# Mutations in a helical minibinder against GDP-mannose pyrophosphatase

A site where charged strand residues adjoin a partly hydrophobic loop poses a mixed chemical problem: a binder must cover nonpolar surface without stranding nearby polar groups. Here the site belonged to GDP-mannose pyrophosphatase from unclassified Planctomycetaceae, and the binder had 67 residues. All structures and binding effects, however plausible, were computed rather than measured.

Target sequence: MILSAQPTDCTIANTPYLRLIDRGGWSFVQRTTGVGVVAIIAVTNENELLLVEQNRPPVNQSVLELPAGLVGDLSDLPLENLEQAAKRELLEEAGYEAENWVEWVTVASSAGLTDECVTLFFAQGLKKVGLGGGDANEKITVHQVPLAKIDNYLDQRVRSGTLLDGRVYAALYFLRAKTDLSF

Starting binder sequence: SLEAKLEELREIIADLEEEIAKLEQAASNGRNPRNARMKARELRRIIRINERHMEAILEKMEAEARQ

The two are predicted to dock like this:
Amino acid sequence: MILSAQPTDCTIANTPYLRLIDRGGWSFVQRTTGVGVVAIIAVTNENELLLVEQNRPPVNQSVLELPAGLVGDLSDLPLENLEQAAKRELLEEAGYEAENWVEWVTVASSAGLTDECVTLFFAQGLKKVGLGGGDANEKITVHQVPLAKIDNYLDQRVRSGTLLDGRVYAALYFLRAKTDLSF
Amino acid sequence: SLEAKLEELREIIADLEEEIAKLEQAASNGRNPRNARMKARELRRIIRINERHMEAILEKMEAEARQ
């Protein structure tokens, strides 16, 4: 977890969830809660990658993404660590638990706009143990995409106008670089 | 549909209960009962989450039936 705060930071604006910070003439957005973001590269025993799709108000359309969420966002779980957050998000968004978890890498979300970093976890040994689809206020669609077809699937989704989160492509890179999964 | 989601939840809970039963029997018969009991407790927690989902679905179905 990387803490970016500096003594010269000045808060320009607040909402319940975001604040606008001026750092020596640079404006950026910071989350008011949580200490980071986790995203899960979850592969089923049938070599399928779990993706989620949900409407994202900032872009006013559905986005195809990895299962992901904020660390420490729930008031009843204020001391959760990164892996605990990843397990919770996989369960809530996709309805799965996983037997094996590996922390792979931390990357910036959009370093020109925000100080948010995302930690990518690899999860295997998946078992469906709930509906997924997010909490009561979320409408999340879960996709199970065979790795053998993933490149064509993503190409066709892009050609049809679906917006992809860049972490989806990062997941494919890391799967190919860090695992023996062939695709 | 709400009915399809409810049926899926029933199937998920039934599978989890069967797994818990296997874990508890293994704990009684095995050399590593602590791990089996810990997993069973975790699965019971997941069942409670799914039961809350079922309650929410049933409430929504009841509200729709009154319309």

Each design was made from, and compared with, the best so far, termed the incumbent. Target residues are labelled as such; all others belong to the binder.

## L9→R/I46→L

Versus the incumbent, the L9→R/I46→L variant was predicted to be a far weaker binder. L9 in helix 1 had rested against target L131, and I46 in helix 2 against target V129, but the variant could not be placed reliably. Putting a charge at a hydrophobic contact seemed the likelier cause, although neither mutation was isolated.

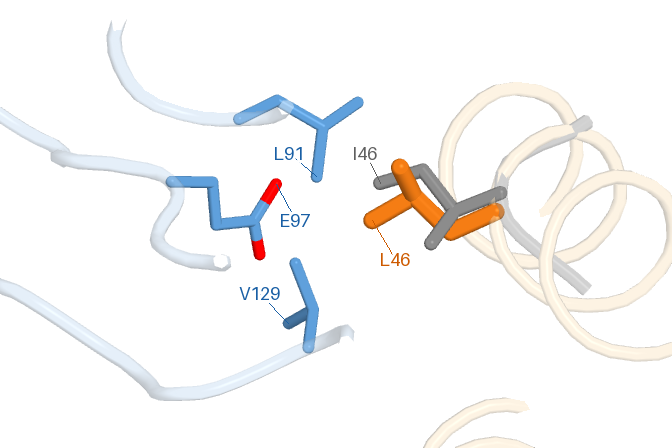
I46→L overlaid on the earlier pose, with the old side chain gray, the new one orange, and target L91, E97 and V129 blue. Dashes in these pictures mark polar contacts in a single prediction; the discussion ignores those that don't recur across predictions.

## E8→D/L16→R

With E8→D/L16→R, modelled binding was much looser. In helix 1, E8 had formed a salt bridge with target K128 and touched target L131, while L16 had met target V129. No dependable pose emerged. The shorter acid may have fallen out of reach, or arginine may have suited the valine poorly.

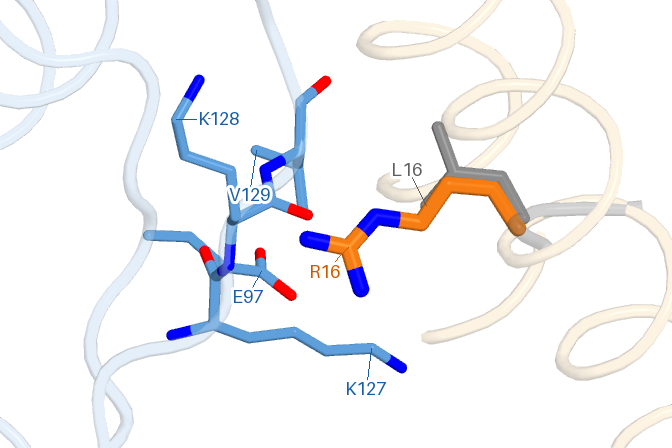
L16→R overlaid on the earlier pose, with target E97, K127, K128 and V129.

## I49→T

The I49→T variant was predicted to bind about as well as the incumbent. I49 in helix 2 had only grazed target L91, whereas T49 and I46 both settled against it, and K60 no longer lay near the like-charged target K139. These shifts brought no evident benefit, and the starting design was retained.

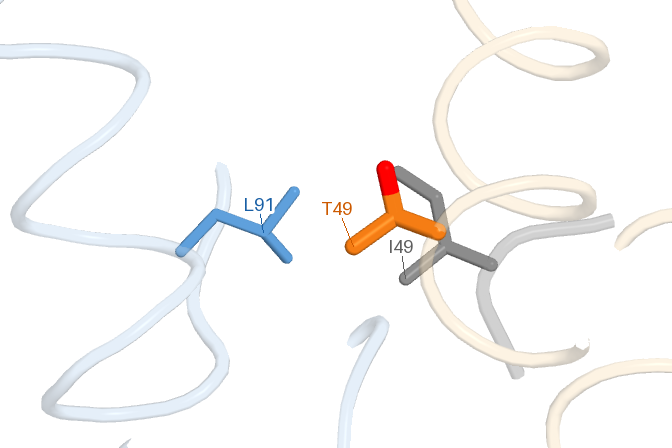
I49→T beside target L91.

## I12→F

Relative to the incumbent, I12→F gave a weaker predicted binder. I12 in helix 1 had lain against target V129 and G130, and the variant had no trustworthy placement. Contact with glycine means a close approach to the backbone, which may have left too little room for a ring.

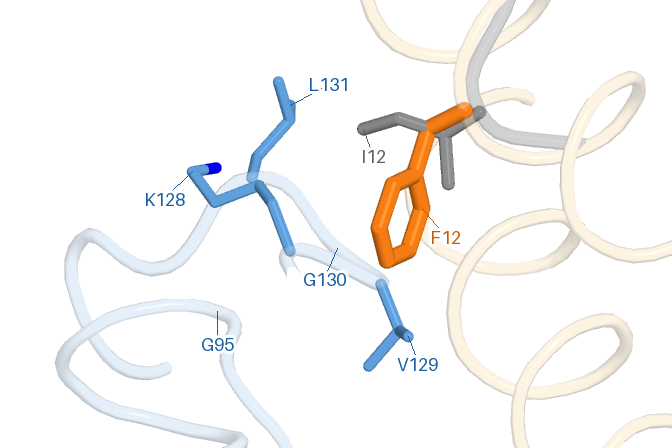
I12→F overlaid on the earlier pose, with target G95, K128, V129, G130 and L131.

## N50→Y

For N50→Y, computed binding was far looser. N50 in helix 2 had hydrogen-bonded to the backbone of target V129, and the tyrosine variant's position was uncertain. A long aromatic side chain probably could not reproduce the geometry of the compact amide.

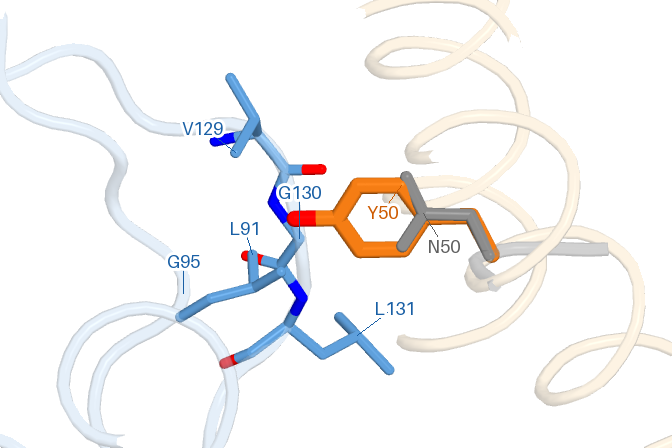
N50→Y overlaid on the earlier pose, with target L91, G95, V129, G130 and L131.

## E19→D/L43→Y

The E19→D/L43→Y variant was predicted to bind better and became the incumbent. In helix 1, E19 had scarcely reached target K127, but D19 formed a salt bridge with it, as did the unchanged D15. In helix 2, L43 had only brushed target E97; Y43 hydrogen-bonded to it and lay against both target E97 and K127. Either mutation could have helped by turning a marginal contact into a specific polar one.

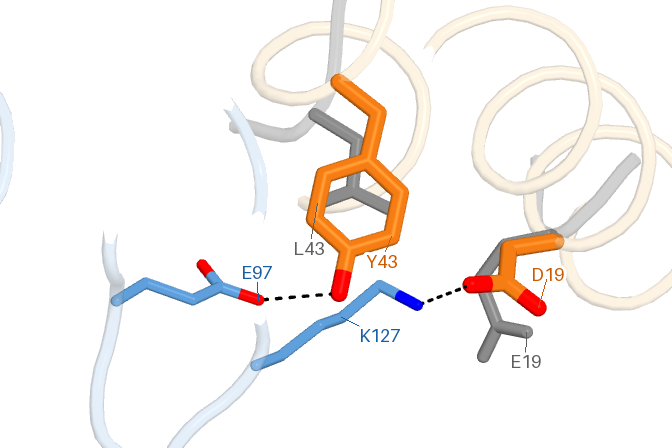
E19→D/L43→Y with target E97 and K127.

## K5→V/N50→Y

Against the new incumbent, K5→V/N50→Y was expected to be much the weaker binder. K5 in helix 1 had been skimming target L131, and N50 had still bonded to the backbone of target V129. No reliable complex was obtained. Given its earlier effect alone, N50→Y may have sufficed to explain the loss.

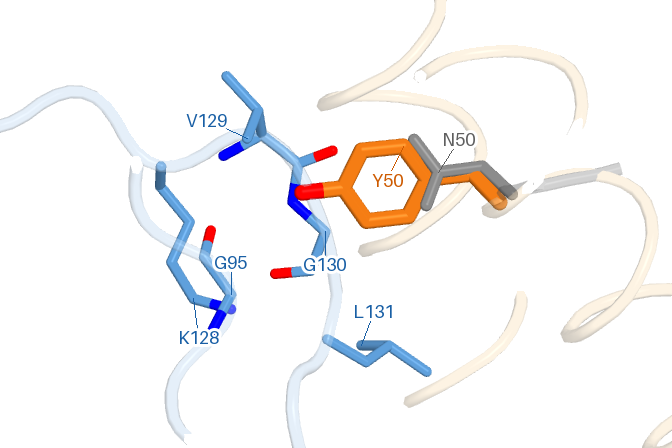
N50→Y overlaid on the earlier pose, with target G95, K128, V129, G130 and L131.

## I46→Y

With I46→Y, predicted binding was tighter, and the mutation was kept. Y46 preserved the contact with target V129 and added a hydrogen bond to target E97. Elsewhere, I12 gained contact with target K128, while Y43 lost its packing against target E97. Tyrosine plausibly suited this boundary, offering a ring to the valine and a hydroxyl to the carboxylate.

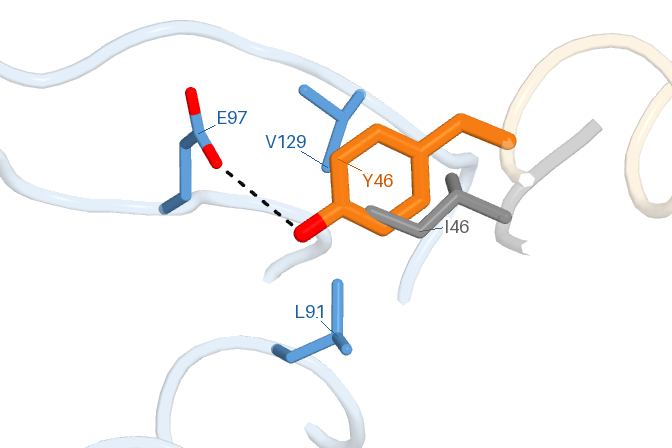
I46→Y with target L91, E97 and V129.

## D19→Q

The D19→Q variant was computed to bind worse. D19 had lain against target K127 in a salt bridge, whereas neutral Q19 hardly met it. Y43 regained its packing against target E97, apparently too little to offset the lost charge pair.

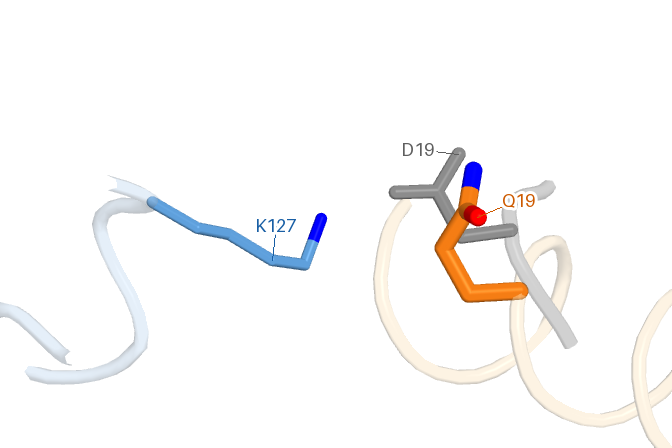
D19→Q beside target K127.

## Y46→D

Compared with the incumbent, Y46→D gave a far weaker predicted binder. Y46 had spanned target E97 and V129, and its replacement left no credible pose. Aspartate presumably removed nonpolar cover from the valine while bringing a negative charge toward the glutamate.

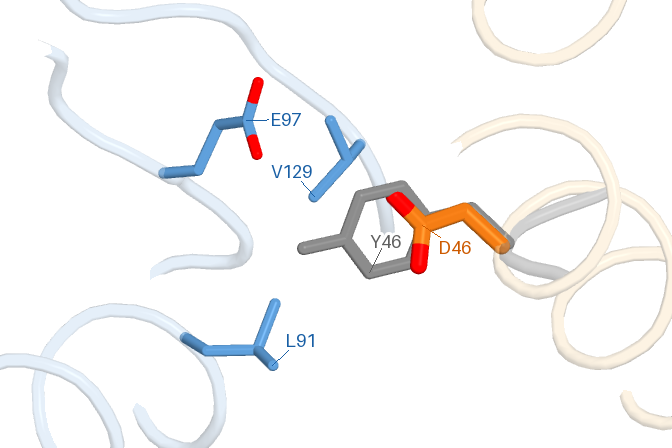
Y46→D overlaid on the earlier pose, with target L91, E97 and V129.

## D15→N/D19→N

For D15→N/D19→N, modelled binding was looser. Both helix 1 aspartates had paired with target K127; N15 made no persistent contact, and N19 only a glancing one. L16 gained contact with target V129, but Y46 lost its hydrogen bond to target E97. Because asparagine is close to aspartate in size, the result suggested that negative charge mattered somewhere in this pair.

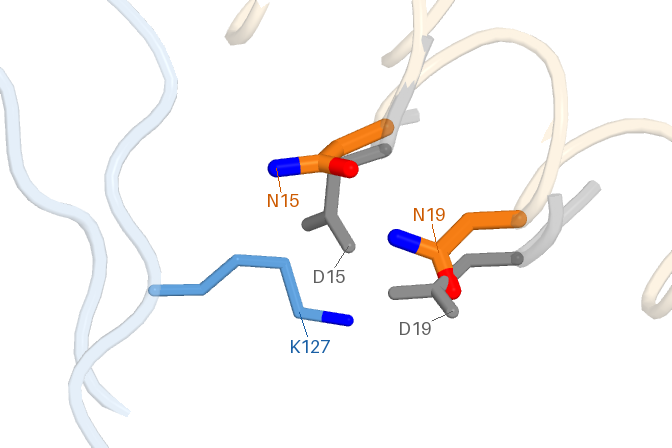
D15→N/D19→N beside target K127.

## K5→M/E42→R

The K5→M/E42→R variant was predicted to bind better, and both mutations were carried forward. M5 lay against target L131, as K5 had in the incumbent. In helix 2, E42 had lacked a steady partner, whereas R42 formed a salt bridge with target E97, and K39 switched from target E97 to target E99. Better charge matching, a more hydrophobic neighbor for the leucine, or both could have been responsible.

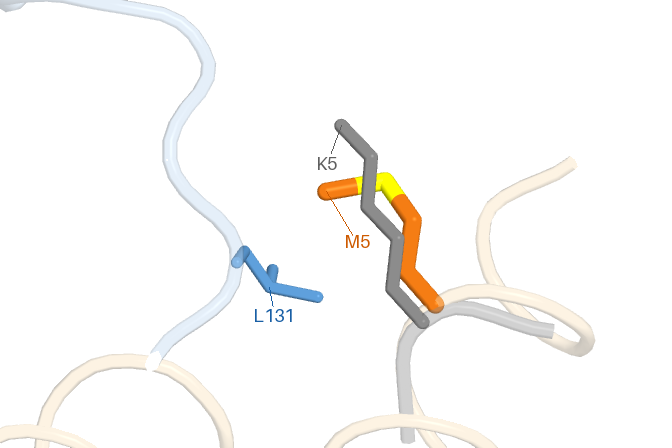
K5→M beside target L131.

## E8→R/L9→F

Versus the incumbent, E8→R/L9→F was modelled as a much weaker binder. Both positions still touched target L131, but the salt bridge to target K128 disappeared. M5 lost contact with target L131 as I12 gained it, and Y46 gained packing against target E97. Charge reversal near a lysine and added bulk near the loop were both plausible penalties.

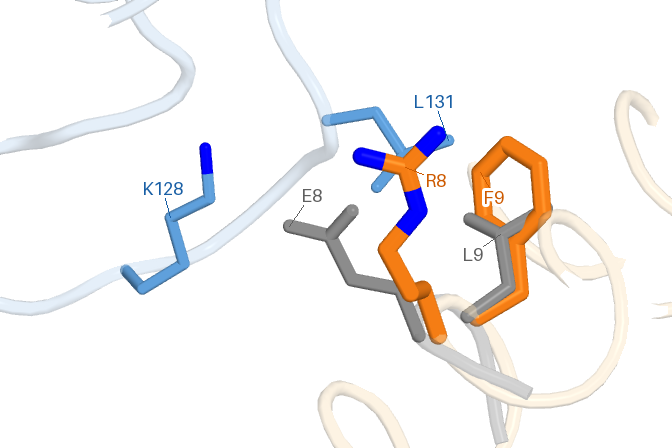
E8→R/L9→F with target K128 and L131.

## D15→S/H53→Q

With D15→S/H53→Q, computed binding was tighter, and this design became the incumbent. S15 replaced the salt bridge to target K127 with a hydrogen bond, and L16 gained contact with target V129. In helix 2, Q53 lightly brushed target L131, where H53 had made no lasting contact. With D19 already pairing with the lysine, a small neutral partner may have sufficed, but the contacts did not show which mutation produced the gain.

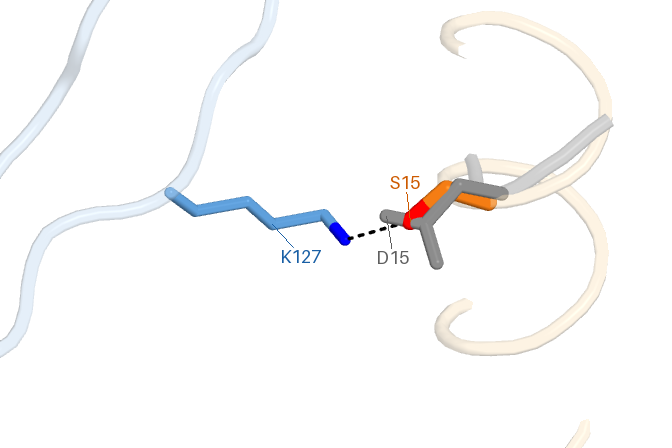
D15→S beside target K127.

## L9→F

The L9→F variant was expected to bind worse. F9 rested against target L131 just as L9 had, so the contacts did not explain the decline. The rigid ring may simply have fitted less well than leucine.

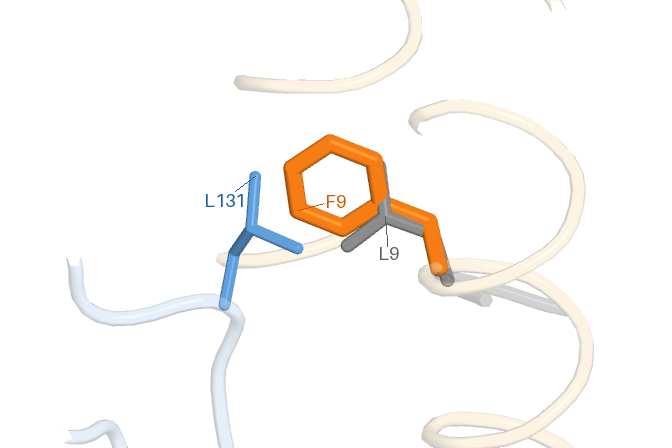
L9→F beside target L131.

## S15→D/Y43→D

Next to the incumbent, S15→D/Y43→D was the weaker predicted binder. D15 lost the serine's hydrogen bond to target K127 and found no stable partner. D43 formed a salt bridge with that lysine, but gave up the tyrosine's packing and hydrogen bond and sat near the like-charged target E97. L16 also parted from target V129, and K39 from target E99. Since earlier incumbents had accommodated D15, Y43→D seemed the likelier liability, though it was not tested alone.

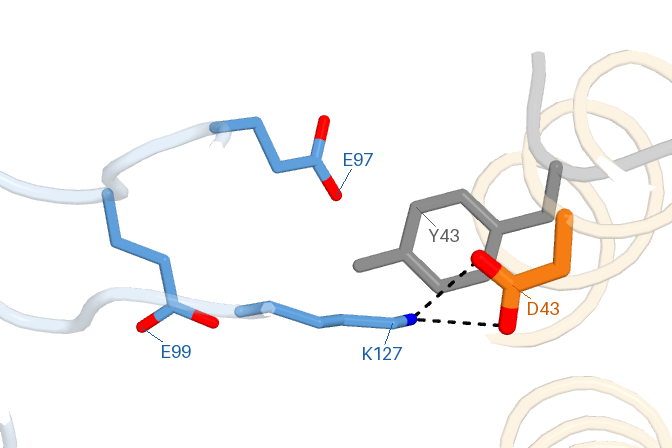
Y43→D with target E97, E99 and K127.

## E8→A/L9→F

For E8→A/L9→F, predicted binding was far looser. A8 lost the salt bridge to target K128 and kept only faint contact with target L131, against which F9 still rested. The decline exceeded that of L9→F alone, suggesting that the glutamate itself contributed and that losing it was costly even without charge reversal.

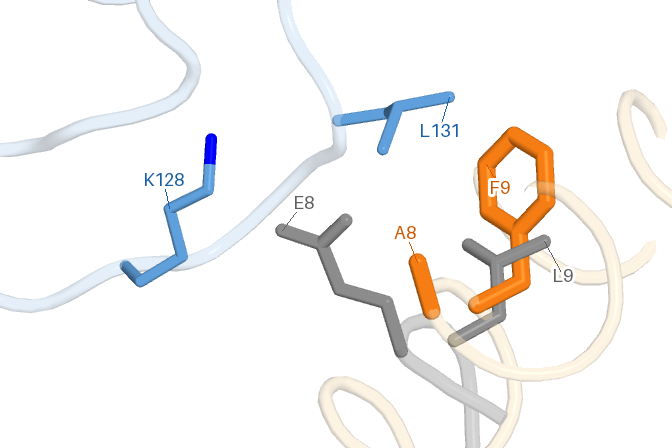
E8→A/L9→F with target K128 and L131.

## K5→M/D15→S/E19→D/E42→R/L43→Y/I46→Y/H53→Q

The best design overall carried these seven mutations. It was predicted to bind far better than the starting design, and its interface was modelled with confidence.

Final binder sequence: SLEAMLEELREIIASLEEDIAKLEQAASNGRNPRNARMKARRYRRYIRINERQMEAILEKMEAEARQ

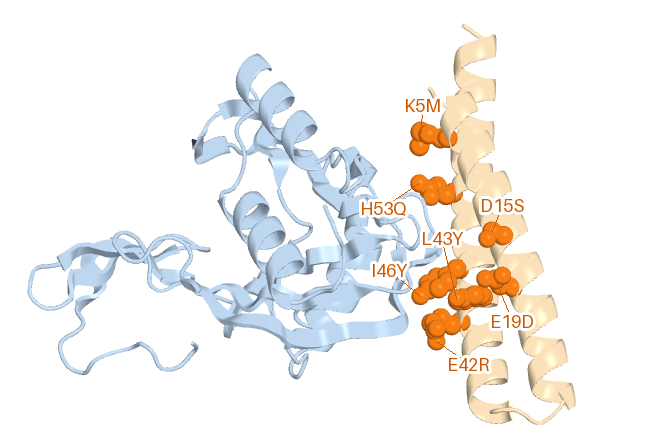
The final complex, with the target pale blue, the binder pale orange, and side chains that differ from the start as orange spheres.

Along the target loop from V129 to L131, the predictions favored nonpolar, nonaromatic side chains from helix 1 (M5, L9, I12 and L16), with the small amide of N50 bonding to the backbone. Where nonpolar and charged surfaces met, they favored tyrosines: Y43 lay against target K127, Y46 against target L91 and V129, and both hydrogen-bonded to target E97.

Around this center, they favored complementary charges: E8 for target K128, D19 supported by the S15 hydroxyl for target K127, R42 for target E97, and K39 for target E99. Most retained mutations arrived in pairs, so their individual contributions remained uncertain.

The predictions argued against aromatic rings at positions 9, 12 and 50, loss of the acids at 8 and 19, and aspartate at 46. On the weaker evidence of paired mutations, they also disfavored aspartate at 43 and arginine at the hydrophobic positions 9 and 16.